How does a binder hold a surface that offers several kinds of chemistry at once? The site here has arginines on its loops and on a helix, an aspartate on a strand, exposed histidine and tyrosine rings, and a greasy patch of methionine, valine, proline, phenylalanine and tryptophan. A side chain that suits one part may be wasted a few ångströms away. The target is the DUF6194 domain-containing protein from Pseudonocardia kunmingensis, and the binder is a nanobody, a single antibody domain that makes most of its contacts through three loops, CDR1, CDR2 and CDR3.

Nothing here is measured: structures are computed, and every reported effect rests on how well a structure prediction model rates the interface.

Target sequence: MIRHISDDLADVAVVQNMGDWFFFHERGDRVMPFATVVTSDHGDGISAPLAREGAYRVSIGLTKPGYTALFGAPPRDRDARGVLDTGFDPGTEDRVVPHPHYASQYWVCVLNPGRPTTATVRELLVEAHAHATRKAERRARRNAGLTSDNGKS
Starting nanobody: QVQLQESGGGTVQPGGSLKLSCSAAPENSLEGATIGWFRQAPGQEREFVAGISGDGGATYYADSVKGRFTISRDNAMNAVYLQMNSVKAEDTAVYYCAAGFPWYHFDREERYLYWGQGTQVTVSS

This is the structural model for those sequences.
């Protein structure tokens, strides 16, 4: 999964932190990733499934239309732990579900993708990367406008 | 590299108030990122103070500051604020803001990718 995101998509910057992987557009603002891969539960996390060797969660930041097509309106209500009321079990494997913490921002995830979901995950990653590319292009045009005052070149 | 900038630190009397700000350059929008405030007193480990989710829908506080401090965000200003009320001598520290994507553990500093340089708060009688 990590090599697929970094190798098959153009202009991807990768940040690794505590075994978690964050994927940015190389020329984007670098604050919000378009995708993440988490390989451990980090202690009292949400799942025994991530304790298994080779286990991971891929998480993908979709556009509003992209998320809405899959799940309708994103959840807003959170429990005492800050987990969004998505209507899905966050331990569900090999299924695209709303992200238990970031679905209010149009994020989805798949815990341990298998054959049923791999093609869908790749499609969602292409869409998220395309969105990040458009944001990076708008940022570049904005910066050029700010630096090209009265310029002819 | 994303650079966060804290401001609003200074000297305040016990029982007083301060408002800290965390911001970034306009090209580095904080919208959607989780922002945490941490503090470090001399000779102590850095500790969590408060956090706010990217959508602003969840706020979290260390027990030592609950009811006295309030975290908020203003995406139009590209800023996050820490309102410190009823301050105590124990609140004397360097305060750092951080941006990241912690899952369920907003209080784990290692989950934050970007950090400010810190602003000094001194509570003195």
């Amino acid at each position: 999964m990590i090599r697929h995101i970094s190798d098959d998509l153009a202009d991807v910057a990768v940040v690794q932190n505590m075994g978690d992987w964050f994927f940015f557009h190389e020329r984007g603002d670098r604050v919000m990733p378009f995708a993440t891969v988490v390989t451990s539960d980090h202690g009292d996390g949400i799942s025994a499934p991530l304790a298994r060797e080779g286990a991971y969660r891929v998480s993908i930041g979709l556009t509003k239309p992209g998320y809405t097509a899959l799940f309708g309106a994103p959840p807003r209500d959170r429990d005492a732990r800050g987990v969004l009321d998505t209507g899905f079990d966050p331990g569900t494997e090999d299924r695209v579900v709303p992200h238990p913490h970031y679905a209010s921002q149009y994020w989805v995830c798949v815990l341990n993708p298998g054959r049923p979901t791999t093609a869908t995950v790749r499609e969602l990653l292409v869409e998220a990367h395309a969105h990040a590319t458009r944001k990076a292009e708008r940022r570049a045009r904005r910066n050029a406008g700010l630096t090209s005052d009265n310029g002819k070149s | 590299q994303v650079q966060l900038q804290e401001s609003g630190g200074g000297t305040v009397q016990p029982g007083g108030s301060l408002k800290l700000s965390c911001s970034a350059a306009p090209e580095n929008s904080l919208e959607g990122a989780t922002i945490g405030w941490f503090r470090q007193a001399p000779g102590q480990e850095r500790e969590f103070v408060a956090g706010i989710s990217g959508d602003g829908g969840a706020t979290y506080y260390a027990d030592s500051v609950k009811g006295r401090f309030t975290i908020s965000r203003d995406n139009a200003m590209n800023a996050v604020y820490l309102q410190m009320n009823s301050v105590k001598a124990e609140d004397t520290a360097v305060y750092y803001c951080a941006a990241g994507f912690p899952w369920y553990h907003f209080d784990r500093e290692e989950r934050y990718l970007y950090w400010g340089q810190g602003t000094q708060v001194t509570v003195s009688s």

Residues are numbered sequentially along each chain, not by an antibody scheme. In the starting model, CDR1 lies near target residues R139 and Q105, CDR2 reaches R78 and S104 through binder D55, and CDR3 covers the rest, from the greasy patch around target F22, M32 and P33 to the polar area around target D20 and H42. Each round tests one or more substitutions on the parent sequence, the best design so far. A substitution is carried forward only if the predicted binding improves.

Round 1. Can the S29->N variant out-bind the parent sequence?
Prediction: No, it ties. Binder residue 29 sits in CDR1, where the serine makes only slight contact with target D29 and V31. The asparagine touches the same two residues just as lightly. Neighboring binder N28 gains a hydrogen bond to the backbone of target D29, with no visible benefit. The likely reason is that one small polar side chain has replaced another at the edge of the interface. The parent sequence stays as it was.

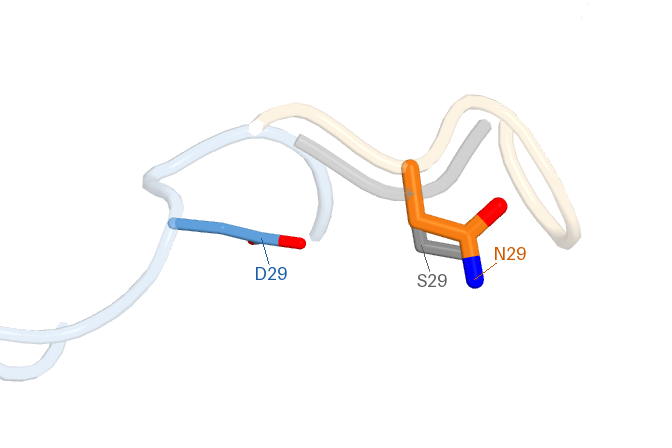
S29->N in CDR1 beside target D29, with the old side chain in gray, the new one in orange and the target's residue in blue. These views use one predicted model apiece and draw its polar contacts as dashes; some don't hold up in repeat predictions, and the text doesn't count them.

Round 2. Assess whether D55->L + H105->Q damages binding to the target.
Prediction: It does; binding suffers. D55, in CDR2, starts with a salt bridge to target R78, a hydrogen bond to S104 and a backbone hydrogen bond to Q105. Leucine keeps none of these and instead lies against H101, Y102 and Q105. In CDR3, H105 rests on target D44, while the glutamine that replaces it makes only slight contact with H42. Leucine has no charge to offer an arginine, which probably explains part of the loss, but the two substitutions are not tested apart. Neither is kept.

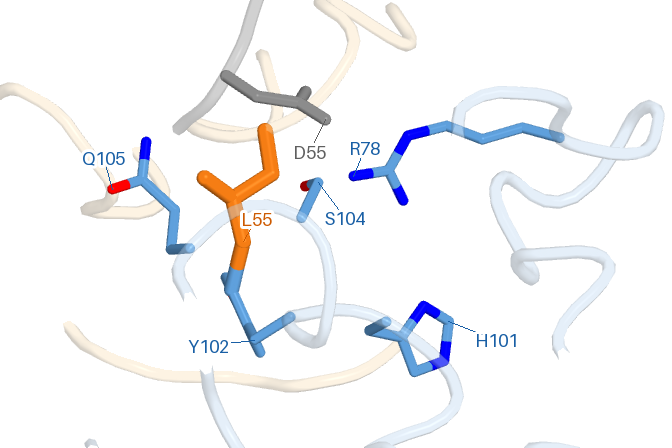
D55->L in CDR2, shown with target R78, H101, Y102, S104 and Q105.

Round 3. Relative to the parent sequence, is the N28->F + E31->D variant a tighter or a looser binder of the target?
Prediction: Neither; affinity matches the parent. Both positions are in CDR1. N28 grazes target D29, V31 and R139, and phenylalanine settles more firmly against D29 and V31. E31 makes light contact with target M32, and so does the shorter aspartate. Elsewhere, binder V2 loses its contact with target R30 and binder E27 its contact with R139. Those losses may offset what the larger ring gains. The parent sequence is still the starting design.

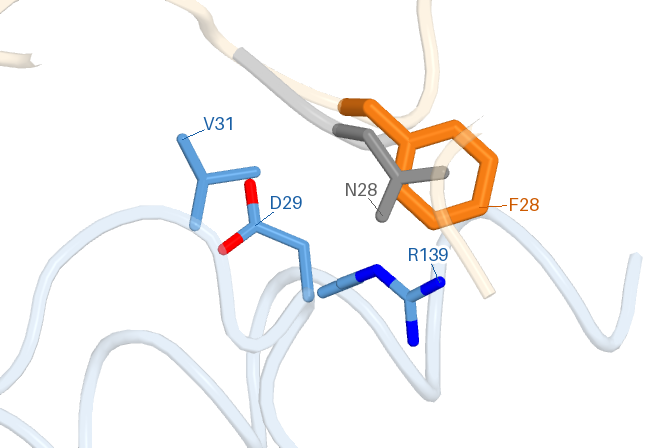
N28->F in CDR1, shown with target D29, V31 and R139.

Round 4. Is the S53->H variant an improvement over the parent sequence for binding the target?
Prediction: No, it's on par. S53, in CDR2, has only a loose contact with target R78. Histidine does much more on paper: it hydrogen-bonds to R78 and to the backbone of H101, and it lies against R78 and Y102. The contact list alone would suggest a gain, so it does not explain the tie. New contacts do not guarantee a better predicted interface. The serine stays.

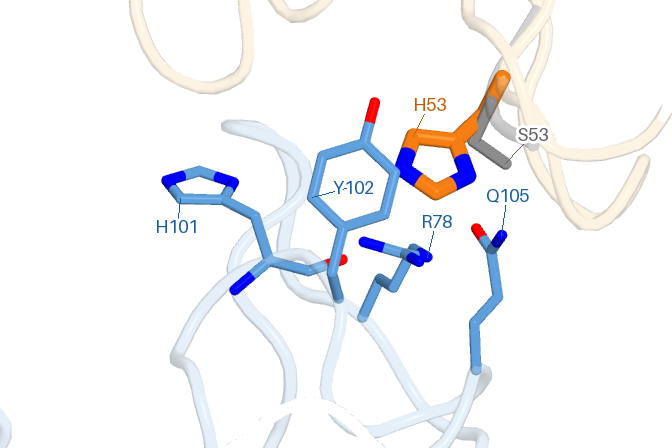
S53->H in CDR2, shown with target R78, H101, Y102 and Q105.

Round 5. Tighter or looser predicted binding after R111->Y?
Prediction: Tighter. R111, in CDR3, forms a salt bridge with target D20 and also hydrogen-bonds to and rests on H42. Tyrosine gives up the salt bridge, keeps both kinds of contact with H42 and adds contact with M18. Nearby, binder W103 picks up a hydrogen bond to D20. A plausible reading is that an aromatic ring with a polar end suits a histidine beside a methionine better than a full charge does. Y111 joins the parent sequence.

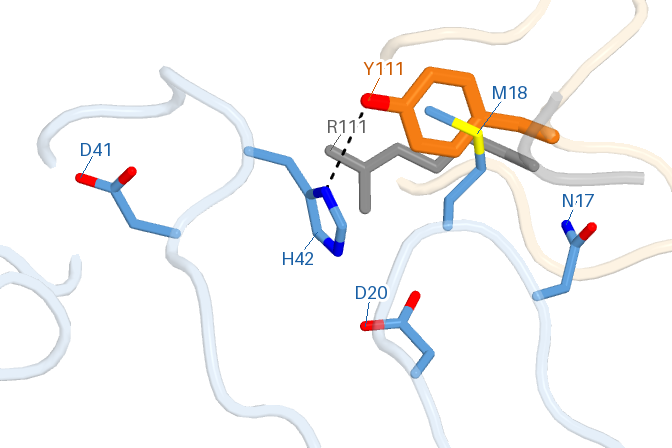
R111->Y in CDR3, shown with target N17, M18, D20, D41 and H42.

Round 6. Does N28->Q strengthen how the binder is predicted to hold onto the target?
Prediction: No, binding stays roughly where it was. In the current parent, N28 hydrogen-bonds to the backbone of target R30 and rests on V31. Glutamine has the same amide group on a longer chain, yet it loses that bond and only brushes D29 and V31. Binder Y114 also loses its contact along R30, while binder Y104 gains a hydrogen bond to the backbone of D44. The asparagine's bond therefore seems to be worth little here. N28 remains.

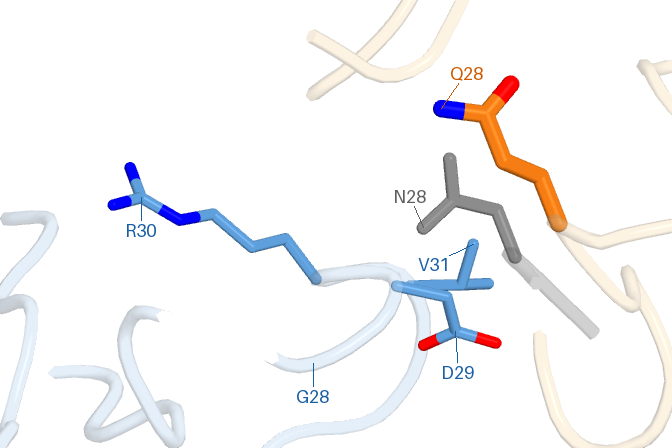
N28->Q in CDR1, shown with target G28, D29, R30 and V31.

Round 7. Can the Y114->V variant out-bind the parent sequence?
Prediction: No, it falls short. Y114, near the end of CDR3, hydrogen-bonds to the backbone of target R30 and lies along that residue. Valine is smaller and has no polar group, so it can't make the bond and leaves only a light touch on R30. Small new contacts appear in binder V2, E27 and N28, but they don't make up the difference. The loss of both size and polarity is the likely cause. The tyrosine stays.

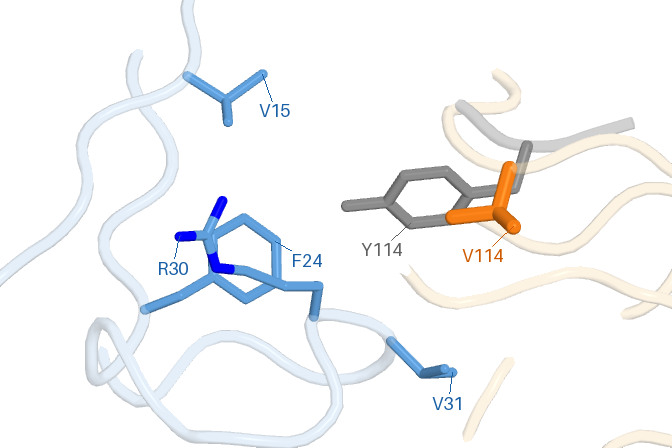
Y114->V in CDR3, shown with target V15, F24, R30 and V31.

Round 8. Assess whether E27->D + P102->F damages binding to the target.
Prediction: It doesn't; binding improves. E27, in CDR1, rests on target R139 without a salt bridge, and the shorter aspartate both rests there and forms one. In CDR3, P102 only grazes target Y102, while F102 makes a backbone hydrogen bond to it. Neighboring binder F101 also gains contact with T36 and W107, although W103 loses its contacts with D20, V38 and H99. The new charge pairing may help, but the pair was tested together, so neither substitution can claim the gain. Both enter the parent sequence.

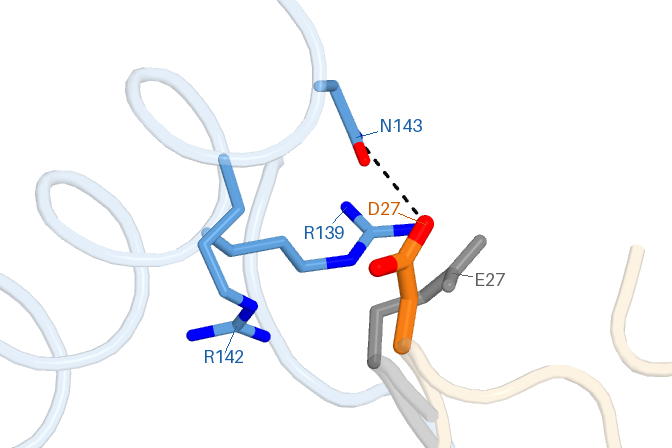
E27->D in CDR1, shown with target R139, R142 and N143.

Round 9. Relative to the parent sequence, is the G32->S + D55->E variant a tighter or a looser binder of the target?
Prediction: Looser. In CDR1, G32 makes a backbone hydrogen bond to target Q105; S32 bonds to the same residue through its side chain and also touches M32. In CDR2, D55 again holds R78 by a salt bridge and S104 by a hydrogen bond. Glutamate has the same charge but loses both, keeping only contacts with Q105. The extra length probably places the acid poorly, though G32->S may share the blame. The parent sequence is unchanged.

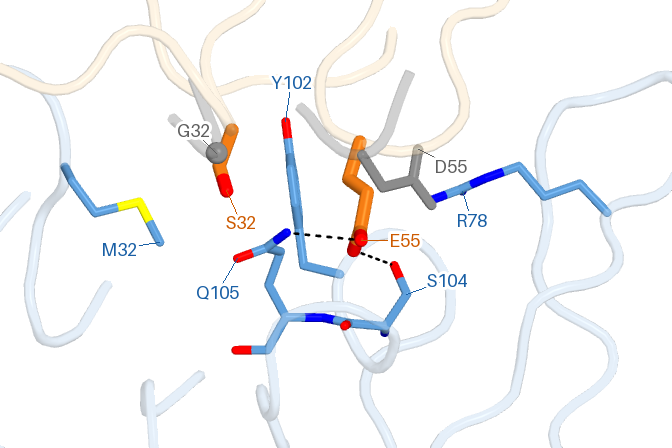
G32->S and D55->E, shown with target M32, R78, Y102, S104 and Q105.

Round 10. Is the W103->S variant an improvement over the parent sequence for binding the target?
Prediction: No, it's on par. W103, in CDR3, spreads over target R78, G82 and H101 and hydrogen-bonds to H101. Serine is far smaller and loses the contacts with R78 and G82, but it still touches H101, now meets Y102 and makes a backbone hydrogen bond there. Binder Y104 also gains a hydrogen bond to H42. These replacements may explain why losing such a large ring costs so little. W103 stays, since a tie changes nothing.

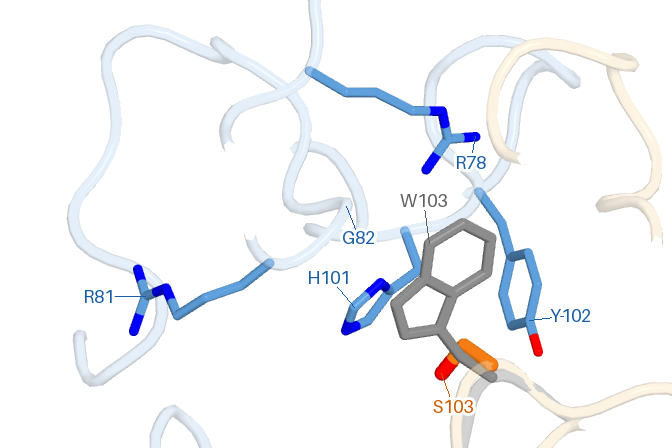
W103->S in CDR3, shown with target R78, R81, G82, H101 and Y102.

Round 11. Tighter or looser predicted binding after A33->M?
Prediction: Looser. A33, at the end of CDR1, makes slight contact with target V31 and M32. Methionine presses more fully against both, a match of greasy with greasy that looks favorable in isolation. Yet binder V2 loses R30, D27 loses its contact along R139, and S29 loses a backbone hydrogen bond to D29. The bulkier side chain may be disturbing its neighbors. The alanine stays.

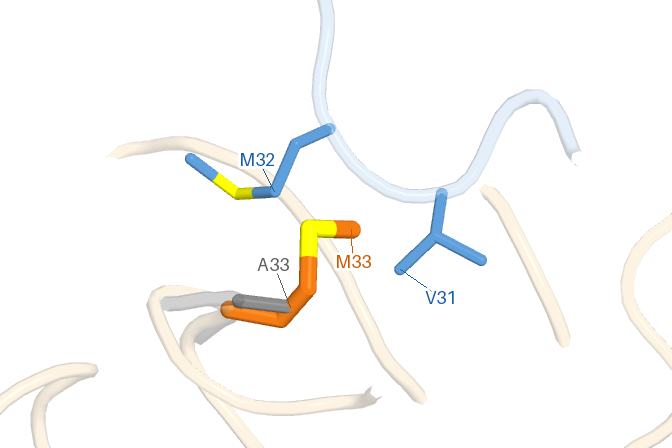
A33->M in CDR1, shown with target V31 and M32.

Round 12. Does N28->I strengthen how the binder is predicted to hold onto the target?
Prediction: Yes, it strengthens binding. N28 again starts with a hydrogen bond to the backbone of target R30 and contact with V31. Isoleucine gives up both and rests on D29 instead. Elsewhere, D27 gains contact with N143 and Y104 a hydrogen bond to H42, while V2 loses R30 and F101 loses F22. The direct contacts at position 28 don't explain the gain; it may come from the neighbors. I28 joins the parent sequence.

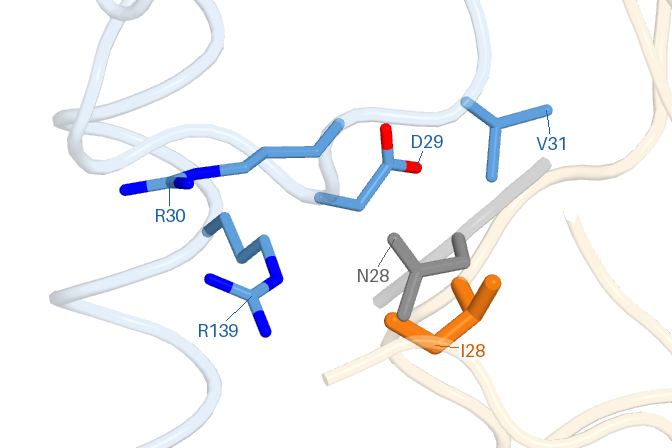
N28->I in CDR1, shown with target D29, R30, V31 and R139.

Round 13. Can the F101->W variant out-bind the parent sequence?
Prediction: No, it falls short. F101, in CDR3, sits in the greasy patch against target M32, P33, T36, Y102 and W107. Tryptophan keeps all five contacts and adds F22, and binder Y104 and Y111 each gain a contact too. The contacts therefore don't account for the loss. Tryptophan's greater bulk may fit this crowded spot less well, but that is only a guess. The phenylalanine stays.

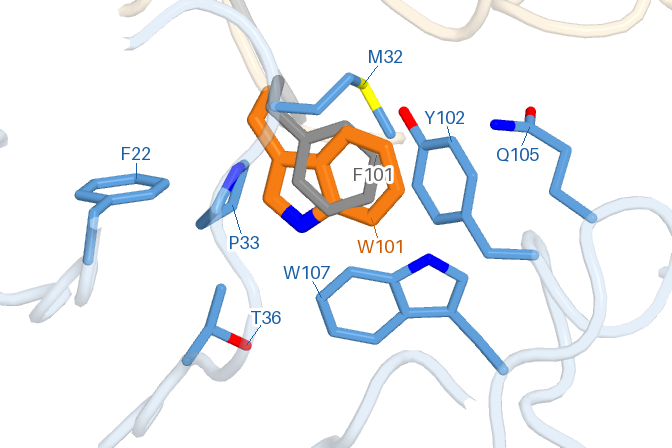
F101->W in CDR3, shown with target F22, M32, P33, T36, Y102, Q105 and W107.

Round 14. Assess whether Y60->F + Y104->W damages binding to the target.
Prediction: It doesn't; binding is stable. Y60, in CDR2, only skims target R81 and G82, and phenylalanine loses even that. In CDR3, Y104 hydrogen-bonds to D20 and H42 and rests on H42. Tryptophan keeps both contacts with H42, drops D20 and adds V38. Both are large aromatics that can also hydrogen-bond, which probably helps to keep the balance. The parent sequence is unchanged.

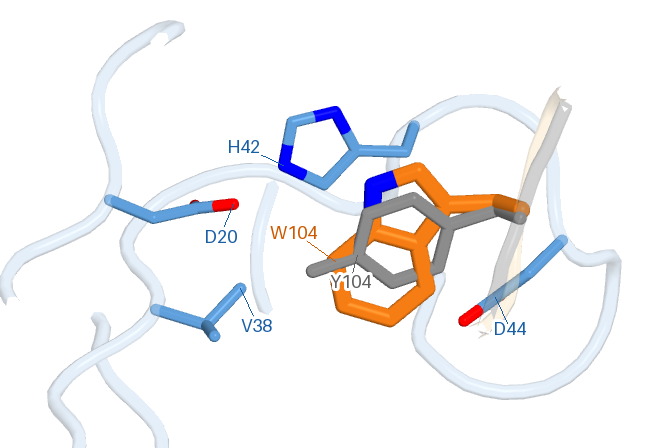
Y104->W in CDR3, shown with target D20, V38, H42 and D44.

Round 15. Relative to the parent sequence, is the E110->D variant a tighter or a looser binder of the target?
Prediction: Neither; affinity matches the parent. E110, in CDR3, makes a backbone hydrogen bond to target N17 and rests on M18. Aspartate does exactly the same. Binder Y104 trades its hydrogen bonds to D20 and H42 for contact with D44, and H105 loses H42, without a visible penalty. Since the bond to N17 comes from the backbone, the side chain's length likely matters little. The glutamate stays.

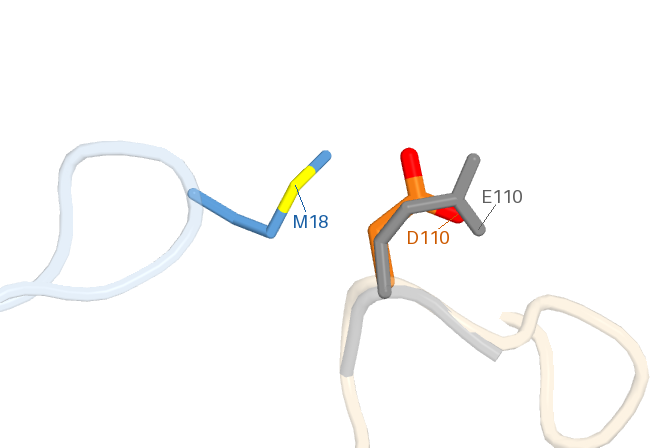
E110->D in CDR3, shown with target M18.

The best design is therefore the one from round 12, which carries E27->D, N28->I, P102->F and R111->Y. It is predicted to bind far better than the starting nanobody.

Final nanobody: QVQLQESGGGTVQPGGSLKLSCSAAPDISLEGATIGWFRQAPGQEREFVAGISGDGGATYYADSVKGRFTISRDNAMNAVYLQMNSVKAEDTAVYYCAAGFFWYHFDREEYYLYWGQGTQVTVSS

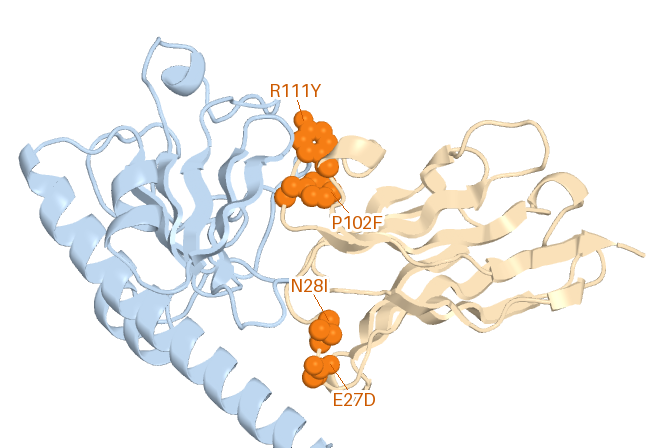
The whole final complex, with the target in pale blue, the binder in pale orange and the side chains that differ from the start as orange spheres.

What does this target want from a binder? The predictions favor a short acid at position 55, facing target R78 and S104: both leucine and the longer glutamate do worse there, though each was tested with a partner. They favor tyrosine at 114, which pairs a ring with a polar group beside R30, and tyrosine at 111, where contact with H42 and M18 serves better than arginine's salt bridge to D20. Phenylalanine suits the greasy patch at 101, and tryptophan does not improve on it. Aspartate at 27, facing R139, looks promising, but its gain came together with phenylalanine at 102.

Position 28 accepts isoleucine with a gain, while glutamine, and phenylalanine alongside a second change, only tie in earlier parents, so greasiness alone is not the rule. Positions 29, 53, 103 and 110 tolerate the changes tried, as does 104 when changed together with 60. What to avoid is bulk at 33, loss of the acid at 55 and loss of the tyrosine at 114. Above all, don't judge a substitution by how many contacts it adds: histidine at 53 and tryptophan at 101 both add some, and neither is predicted to help.